The surface that this binder covers on the lytic transglycosylase PilT, from Gammaproteobacteria, is made mostly of helices and the loops between them. Aromatic side chains lie among polar and charged ones, and the binder, a 93-residue miniprotein, meets them with its strands and a loop. Every structure and binding outcome here comes from a model, and none has been measured.

The target sequence, which may be one domain of the protein: MNKLSVLMLWFPFPVFAFCFDEAGNHYNVSSDLLRAIATVESNLNPNAINENKNNVGEVVSSDYGLMQINSIWFDKLSDFNVNDQNVYDPCFNVSLGAWVLSANFASHGYNWNSVGAYNAGFSKRTETARKIYIQKVQSVYYSQNVK

The starting binder: MKVKGDAVLKNGIIYAELEIESDSGNRYKAMAIVPPKKASNVQALLADKNDPNSLPKFVPMRVEVDDDGYATVTFVLPDGEEVEATVKYRVED

In silico complex, binder last:
């Protein structure tokens, strides 16, 4: 157990750090899709953080890691040992994102609208933002699958 | 083994939480997002409550949902013990 953890730290290759194939298999979600979302969300930077501010410049939430997990989830997940330190773990972050995305697919079908809702939700008020997000993810997703 | 569960069906998805005390005395809390049909490839978020600094893990689980408002979940804890629990879910609009 501990020796495998040390070996993984010793190998800095991104594949082990990010776990897209593993998370995709576990949640029945395309690993290429998860990779495309992480590219759009964080440019594949496992240490990414972005602050969301209200109209007076106050931070109201933050987005963390590869899949940009929003801190509003911490109210729900604090009982499950999730916090603003361990959410950065690349495999855990990707797994959380895949888990959220799989719920969108379960409730609204396996389609691009459910992918867009990862960022913008399903409401009619966010339709424009959702479509823009879909186009960004599609651009990355199909470039990965060319050739 | 002691298992306490709470579950709700909301917007076509079952959200389940479990509190688990294994026969070995290990305590866990699990959360699952489950479609309202039979699923053998669901992952549960599992936190070790004896080690609150540890990163929670996703563990495979099997779920069977019946028409009477029950979900039966089956999975293996990190200590090797098997869980089989039946949880009544309520419907929330």
């Amino acid at each position: 157990m501990n020796k495998l953890s040390v070996l993984m730290l010793w190998f800095p290759f991104p594949v082990f750090a990010f776990c897209f194939d593993e998370a995709g298999n576990h949640y029945n979600v395309s690993s290429d899709l998860l990779r495309a979302i992480a590219t759009v969300e964080s440019n594949l930077n496992p240490n990414a953080i972005n602050e969301n501010k209200n109209n007076v410049g106050e931070v109201v939430s933050s987005d963390y890691g590869l899949m940009q997990i929003n801190s509003i989830w911490f109210d729900k997940l604090s009982d499950f040992n999730v916090n603003d330190q361990n959410v950065y773990d690349p495999c855990f972050n990707v797994s959380l994102g895949a888990w959220v995305l799989s719920a969108n697919f379960a409730s609204h079908g396996y389609n691009w609208n459910s992918v867009g809702a990862y960022n913008a939700g399903f409401s009619k008020r966010t339709e424009t933002a959702r479509k823009i997000y879909i186009q960004k993810v599609q651009s990355v997703y199909y470039s990965q699958n060319v050739k | 083994m002691k298992v306490k569960g709470d579950a709700v069906l909301k917007n076509g998805i079952i959200y389940a939480e479990l509190e688990i005390e294994s026969d070995s005395g290990n305590r866990y809390k699990a959360m699952a997002i489950v479609p309202p049909k039979k699923a053998s490839n669901v992952q549960a978020l599992l936190a070790d409550k004896n080690d609150p600094n540890s990163l929670p893990k996703f563990v495979p689980m099997r779920v069977e949902v019946d028409d009477d408002g029950y979900a039966t979940v089956t999975f293996v804890l990190p200590d090797g013990e098997e869980v089989e629990a039946t949880v009544k879910y309520r419907v929330e609009d």

Each round makes one or two replacements in the working design, the best binder so far, and compares the result with it.

Round 1 changes Leu45 to Ser and Phe58 to Glu. The prediction places this pair far below the working design. Binder Leu45 rests on the target's Phe80, Phe92 and Trp99, while Phe58 lies against target Tyr27, Phe92, Ser95, Leu96 and Trp99. The variant has no reliable pose. A small hydroxyl group and a carboxylate are probably poor partners for this oily patch, though their effects cannot be separated.

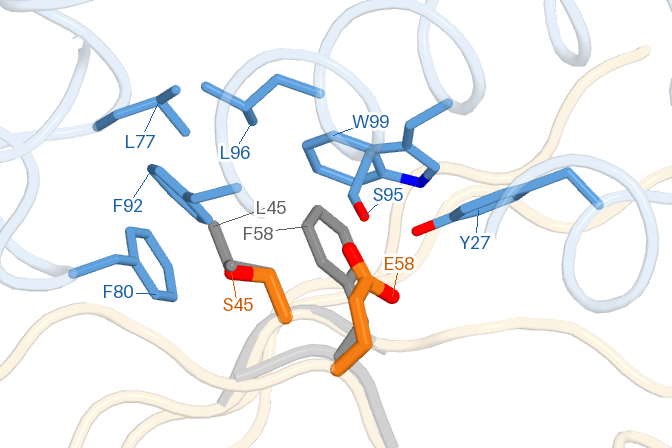
Leu45 to Ser and Phe58 to Glu, laid onto the earlier design's pose near target Phe80, Phe92 and Trp99, with old side chains gray, new ones orange and target residues blue. Each close-up shows one of several predicted models, with close polar atoms joined by dashes; the text follows the consensus of the predictions, so the two can differ.

In round 2, introducing Val34 to Ala leaves predicted affinity about the same. Neither side chain keeps a steady contact with the target, so removing two methyl groups plausibly costs the interface little. The working design keeps Val34.

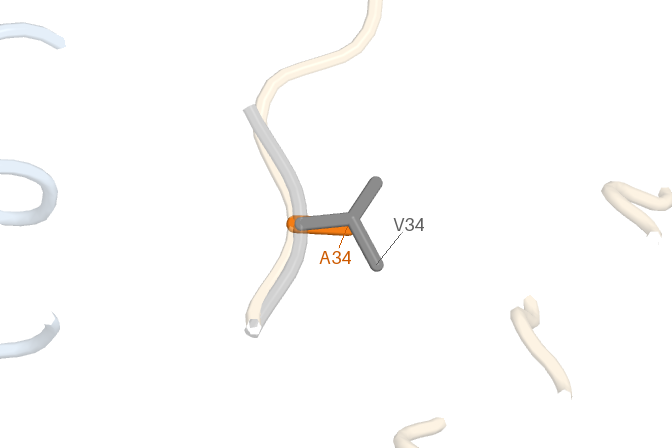
Val34 to Ala, with no target residue close enough to be drawn.

Round 3 pairs Gln43 to Lys with Phe58 to Val, and the computed verdict is a severely impaired binder. Binder Gln43 sits against target His26 and Tyr27, beside the patch that Phe58 covers. The model cannot place the variant with confidence. Valine is hydrophobic but probably too short to stand in for the ring, and the new charge on lysine may also contribute.

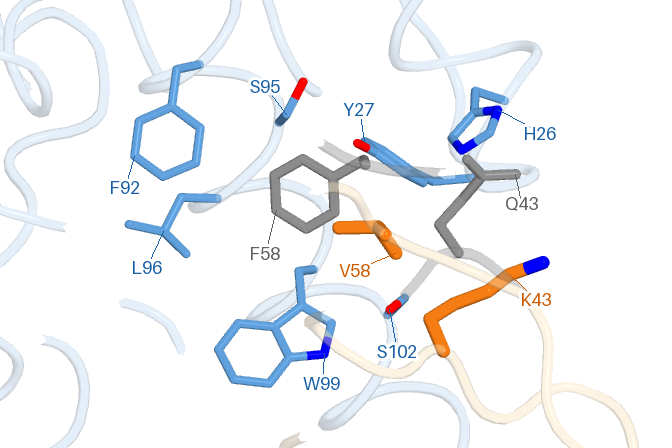
Gln43 to Lys and Phe58 to Val, with target His26, Tyr27, Phe92, Leu96 and Trp99.

With Ile33 to Val and Gln43 to Leu in round 4, predicted binding holds. Binder Val33 still reaches target Trp99 and Ala103. Leu43 retains the contacts with target His26 and Tyr27 and gains a backbone hydrogen bond to Trp99, while binder Ala47 slips off target Asn81. Both positions appear to have some latitude, but the working design stays as it is.

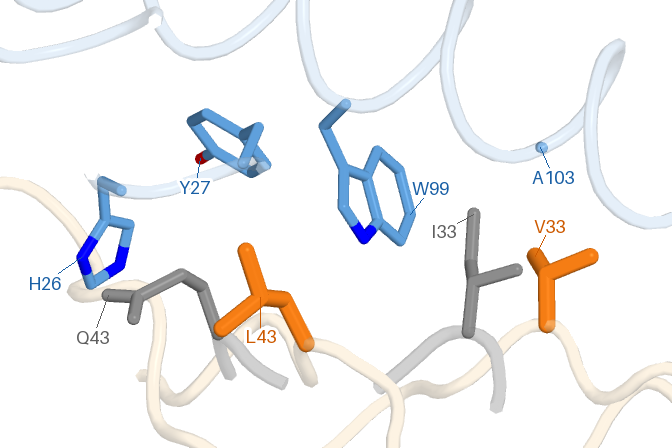
Ile33 to Val and Gln43 to Leu, with target His26, Tyr27, Trp99 and Ala103.

Round 5 brings Lys29 to Gly and Ala32 to Arg, which the calculations indicate strongly disfavor the complex. Binder Lys29 lies along target Asp79 and Phe80 and forms a salt bridge with the aspartate, whereas Ala32 only grazes Trp99. No dependable pose emerges. Glycine removes a side chain and tends to destabilize strands. Since neighboring side chains on a strand point opposite ways, arginine at 32 may also crowd the binder's own interior.

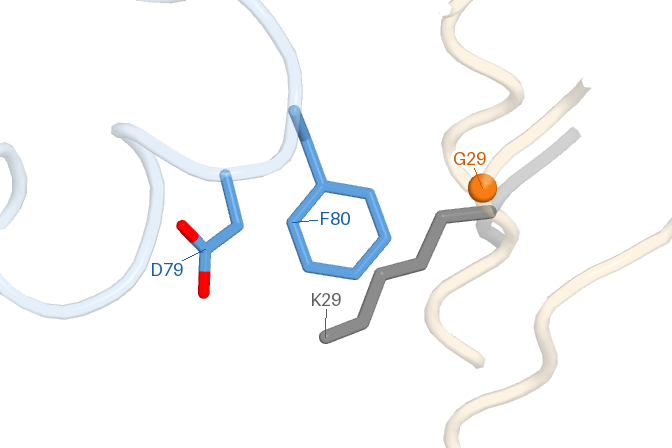
Lys29 to Gly, with target Asp79 and Phe80.

Round 6 tries Asp48 to Ser with Pro56 to Ile, and the model ranks the result far below the working design. Binder Asp48 makes a backbone hydrogen bond to target Asn81, and Pro56 nestles against target Asn81, Val82 and Phe92. The variant's placement is uncertain. Serine could in principle make the same backbone bond, so the loss of proline's rigid ring is a tempting explanation, but this pair cannot establish it.

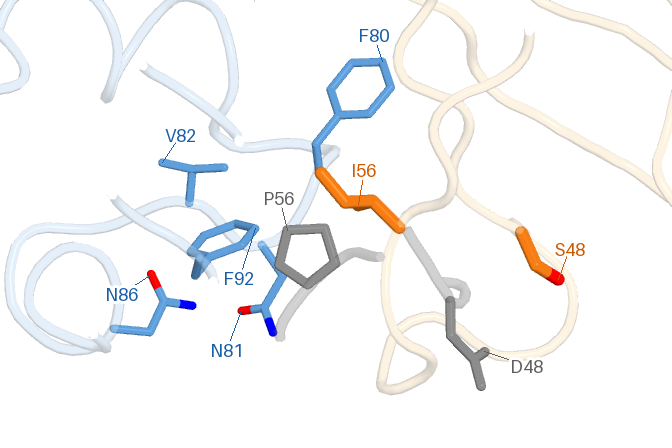
Asp48 to Ser and Pro56 to Ile, with target Phe80, Asn81, Val82 and Phe92.

Introducing Ile33 to Val and Leu45 to Ile in round 7 makes little difference to expected affinity. Binder Val33 again meets target Trp99 and Ala103. Ile45 holds on to target Phe80 and Trp99 but not Phe92, and binder Glu17 loses touch with Phe80. A hydrophobic side chain of leucine's size seems sufficient at 45, even with different branching. Neither replacement is kept.

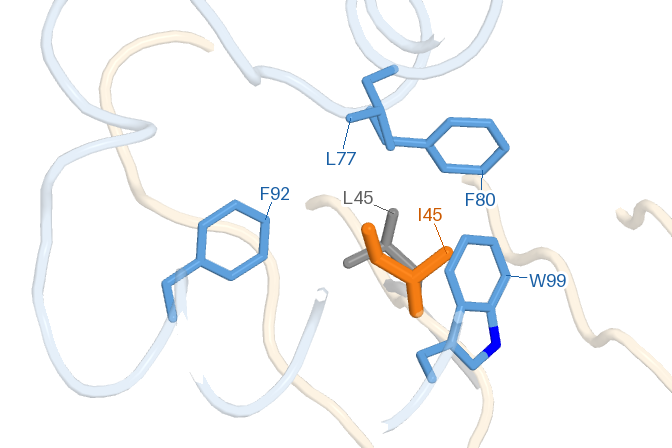
Leu45 to Ile, with target Leu77, Phe80, Phe92 and Trp99.

For round 8, Met31 to Phe with Ala32 to Asn, the predicted verdict is a much poorer binder. Binder Phe31 touches target Phe80 and Trp99 just as methionine does, and Asn32 skims Trp99 just as alanine does, so the contacts do not explain the drop. A stiff ring may fit badly between the target's aromatics, or a larger, polar residue at 32 may strain the binder's fold.

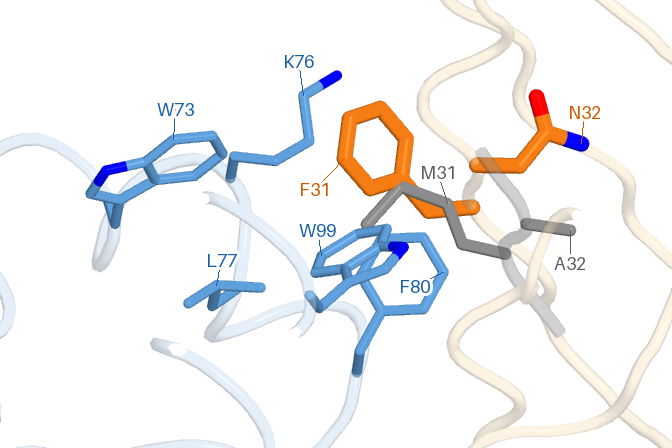
Met31 to Phe and Ala32 to Asn, with target Trp73, Lys76, Phe80 and Trp99.

Round 9 changes Lys29 to Leu and Lys49 to Asn, and modelled binding stays about level. Binder Leu29 still lies on target Asp79 and Phe80, without the salt bridge. Asn49 only brushes Asp79, giving up lysine's hydrogen bonds to that residue's backbone and to target Asn81. Binder Ala47 and Asp48 also let go of Asn81, and Glu17 of Phe80, while the backbone of binder Pro52 picks up Asn81. This polar edge appears able to rearrange at little cost. The working design keeps both lysines.

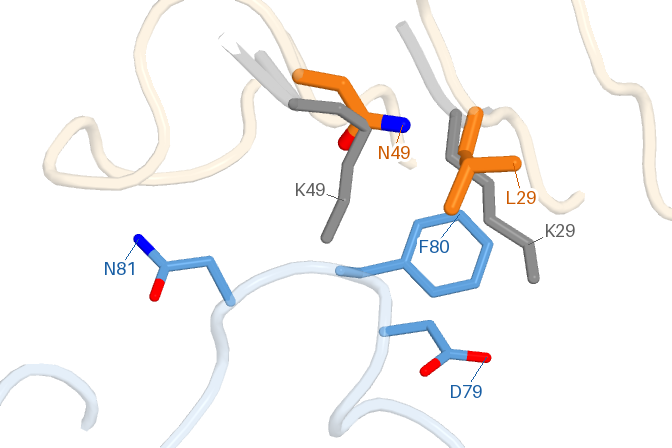
Lys29 to Leu and Lys49 to Asn, with target Asp79, Phe80 and Asn81.

In round 10, the calculations indicate that Pro56 to Phe, made alone, strongly disfavors complex formation. The proline's fit against target Asn81, Val82 and Phe92 gives way to a complex the model cannot settle on. As with isoleucine in round 6, a hydrophobic side chain is not enough, which suggests that the site needs proline's compact shape or its restraint on the binder's loop.

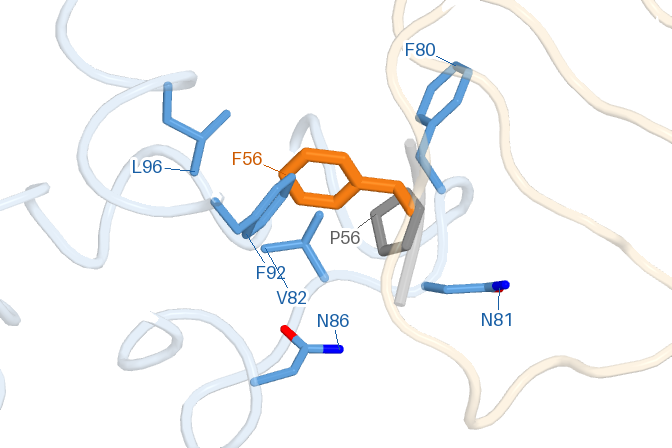
Pro56 to Phe, laid onto the earlier design's pose near target Asn81, Val82 and Phe92.

Round 11 combines Met31 to Leu with Ser54 to Val, and the prediction puts it above the working design. Binder Leu31 occupies methionine's place on target Phe80 and Trp99. Val54 hardly reaches target Asn81, where serine makes a backbone hydrogen bond, and binder Lys29 loses its salt bridge and packing with target Asp79. These losses do not account for a gain. Leucine, being less flexible than methionine, may pay less to settle against the rings, but neither replacement is tested alone. Both enter the working design.

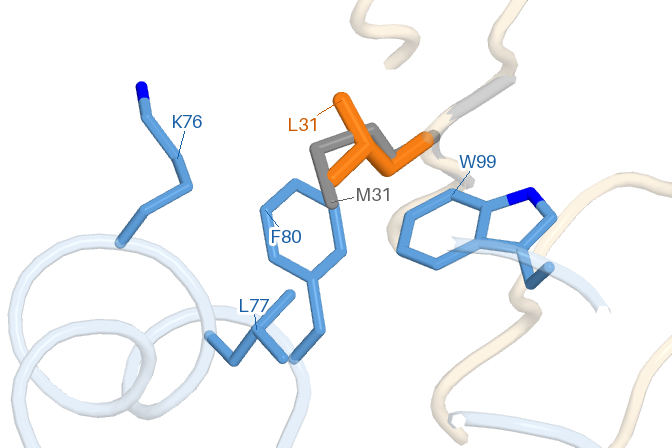
Met31 to Leu, with target Lys76, Leu77, Phe80 and Trp99.

Introducing Leu31 to Val in round 12 leaves computed affinity essentially unchanged. The shorter side chain still contacts target Phe80 and Trp99. Binder Lys29 regains its salt bridge to target Asp79 and Leu45 reaches target Leu77, while binder Ile13 leaves target Ala106 and Glu17 loses a salt bridge to target Lys76. The shifts seem to balance, and Leu31 stays.

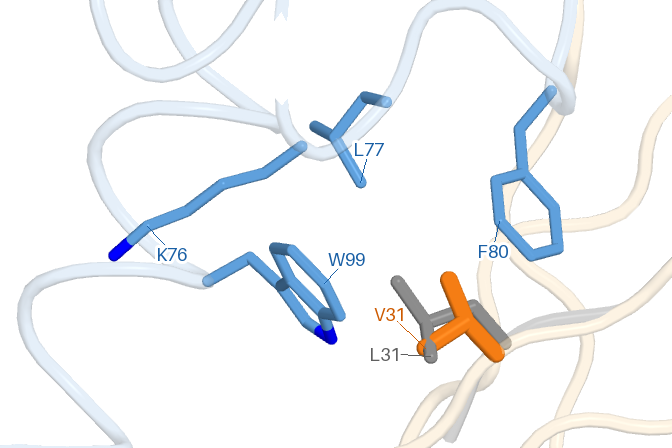
Leu31 to Val, with target Lys76, Leu77, Phe80 and Trp99.

Round 13 makes Ile13 to Asn and Pro56 to Ile, and the model's verdict is a greatly weakened binder. In the working design, Ile13 leans on target Ala106 and Ser107, and Pro56 on target Asn81 and Phe92. The variant yields no trustworthy pose. Losing the proline could be enough, given rounds 6 and 10, so little can be concluded about asparagine at 13.

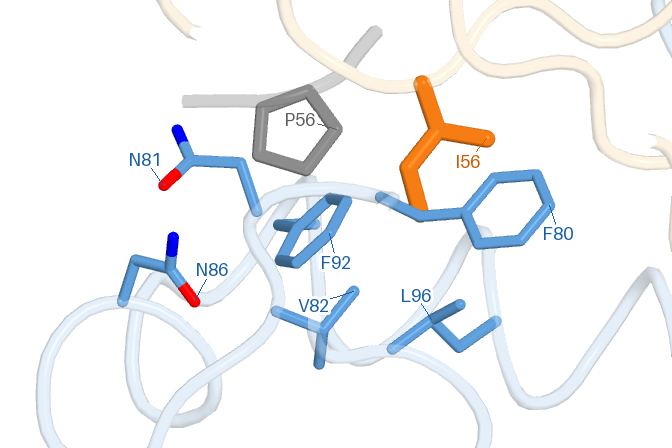
Pro56 to Ile, with target Asn81, Val82, Phe92 and Leu96.

With Ile13 to Gln and Val54 to Ser in round 14, predicted binding improves. Binder Gln13 trades isoleucine's packing for hydrogen bonds to target Asn104 and Ser107, a polar pair well suited to an amide. The restored Ser54 recovers its backbone hydrogen bond to target Asn81. Binder Lys29 again pairs with target Asp79 and Pro35 settles on target Ala106 and Ser107, although Leu55 draws away from target Asp89. Either replacement may drive the gain, and both are carried forward.

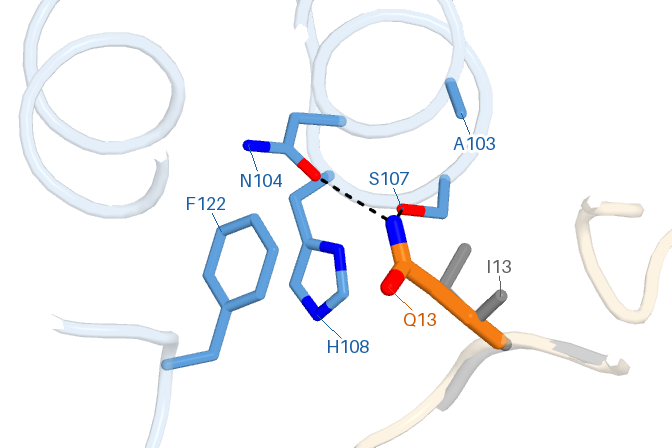
Ile13 to Gln, with the old binder laid onto the new pose near target Asn104, Ser107 and Phe122.

In round 15, the calculations indicate that Leu55 to Tyr favors the complex. Binder Leu55 touches target Asn86 and Phe92. Tyrosine keeps both contacts and extends to target Asp89, packing against it and forming a hydrogen bond. A ring tipped with a hydroxyl probably suits this border between aromatic and acidic surface. Elsewhere, binder Gln13 gains contact with target Phe122, and Lys37 loses a hydrogen bond to the backbone of target Ala106. Tyr55 joins the working design.

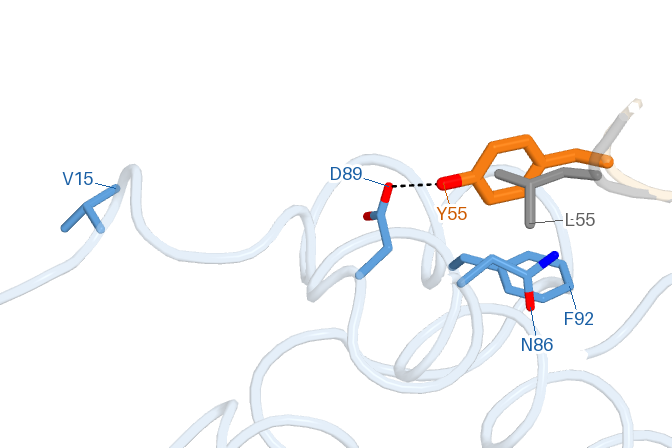
Leu55 to Tyr, with target Asn86, Asp89 and Phe92.

Round 16 changes Pro35 to Tyr and Leu45 to Ala, and the prediction falls far below the working design. Binder Tyr35 contacts target Ser107 and His108, where proline touches Ala106 and Ser107. Ala45 keeps target Phe80 but no longer reaches Trp99. Binder Gln13 loses both hydrogen bonds, and Asn11 its backbone bond to target His108. New contacts to target His26, Asn81 and Val82 apparently fail to compensate. A gap at 45, a bulky ring displacing the region around Gln13, or both could be responsible, and the pair is dropped.

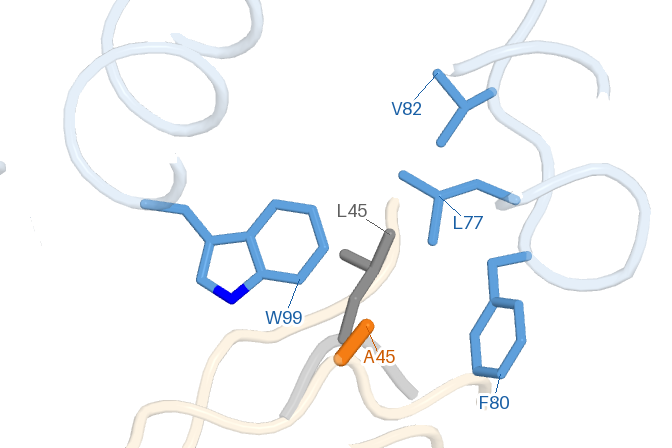
Leu45 to Ala, with target Leu77, Phe80, Val82 and Trp99.

The best design overall is the one from round 15. It differs from the start by Ile13 to Gln, Met31 to Leu and Leu55 to Tyr, with position 54 back to serine. It is predicted to bind far better than the starting design, and its interface is modelled with confidence.

Its sequence: MKVKGDAVLKNGQIYAELEIESDSGNRYKALAIVPPKKASNVQALLADKNDPNSYPKFVPMRVEVDDDGYATVTFVLPDGEEVEATVKYRVED

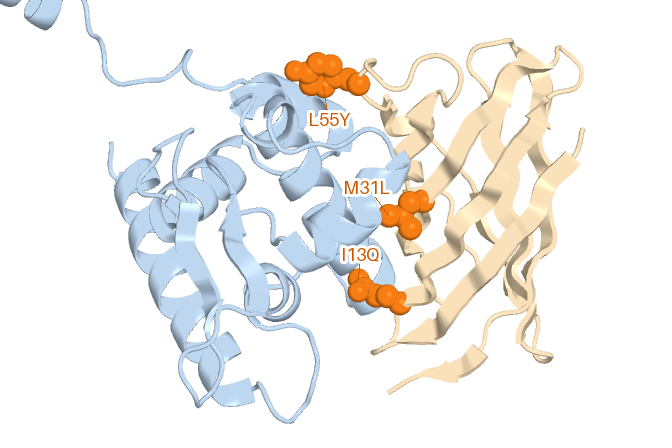
The whole final complex, with the target pale blue, the binder pale orange and the side chains that differ from the start as orange spheres.

The predictions favor a binder that covers the target's Phe80, Phe92 and Trp99 with well-fitted hydrophobic side chains. That means phenylalanine at binder position 58, leucine or isoleucine at 45, leucine or valine at 31, isoleucine or valine at 33, and proline at 56. Around this center they favor polar partners: tyrosine at 55 for target Asp89, glutamine at 13 for target Asn104 and Ser107, and backbone hydrogen bonds to target Asn81. The binder's lysines at 29 and 49 appear more negotiable, as does Val34.

The clearest thing to avoid is replacing Pro56. Small or charged side chains at 45 and 58, larger ones at 32, glycine at 29, phenylalanine at 31 and tyrosine at 35 also call for caution, though each accompanies a large predicted loss only alongside a second replacement.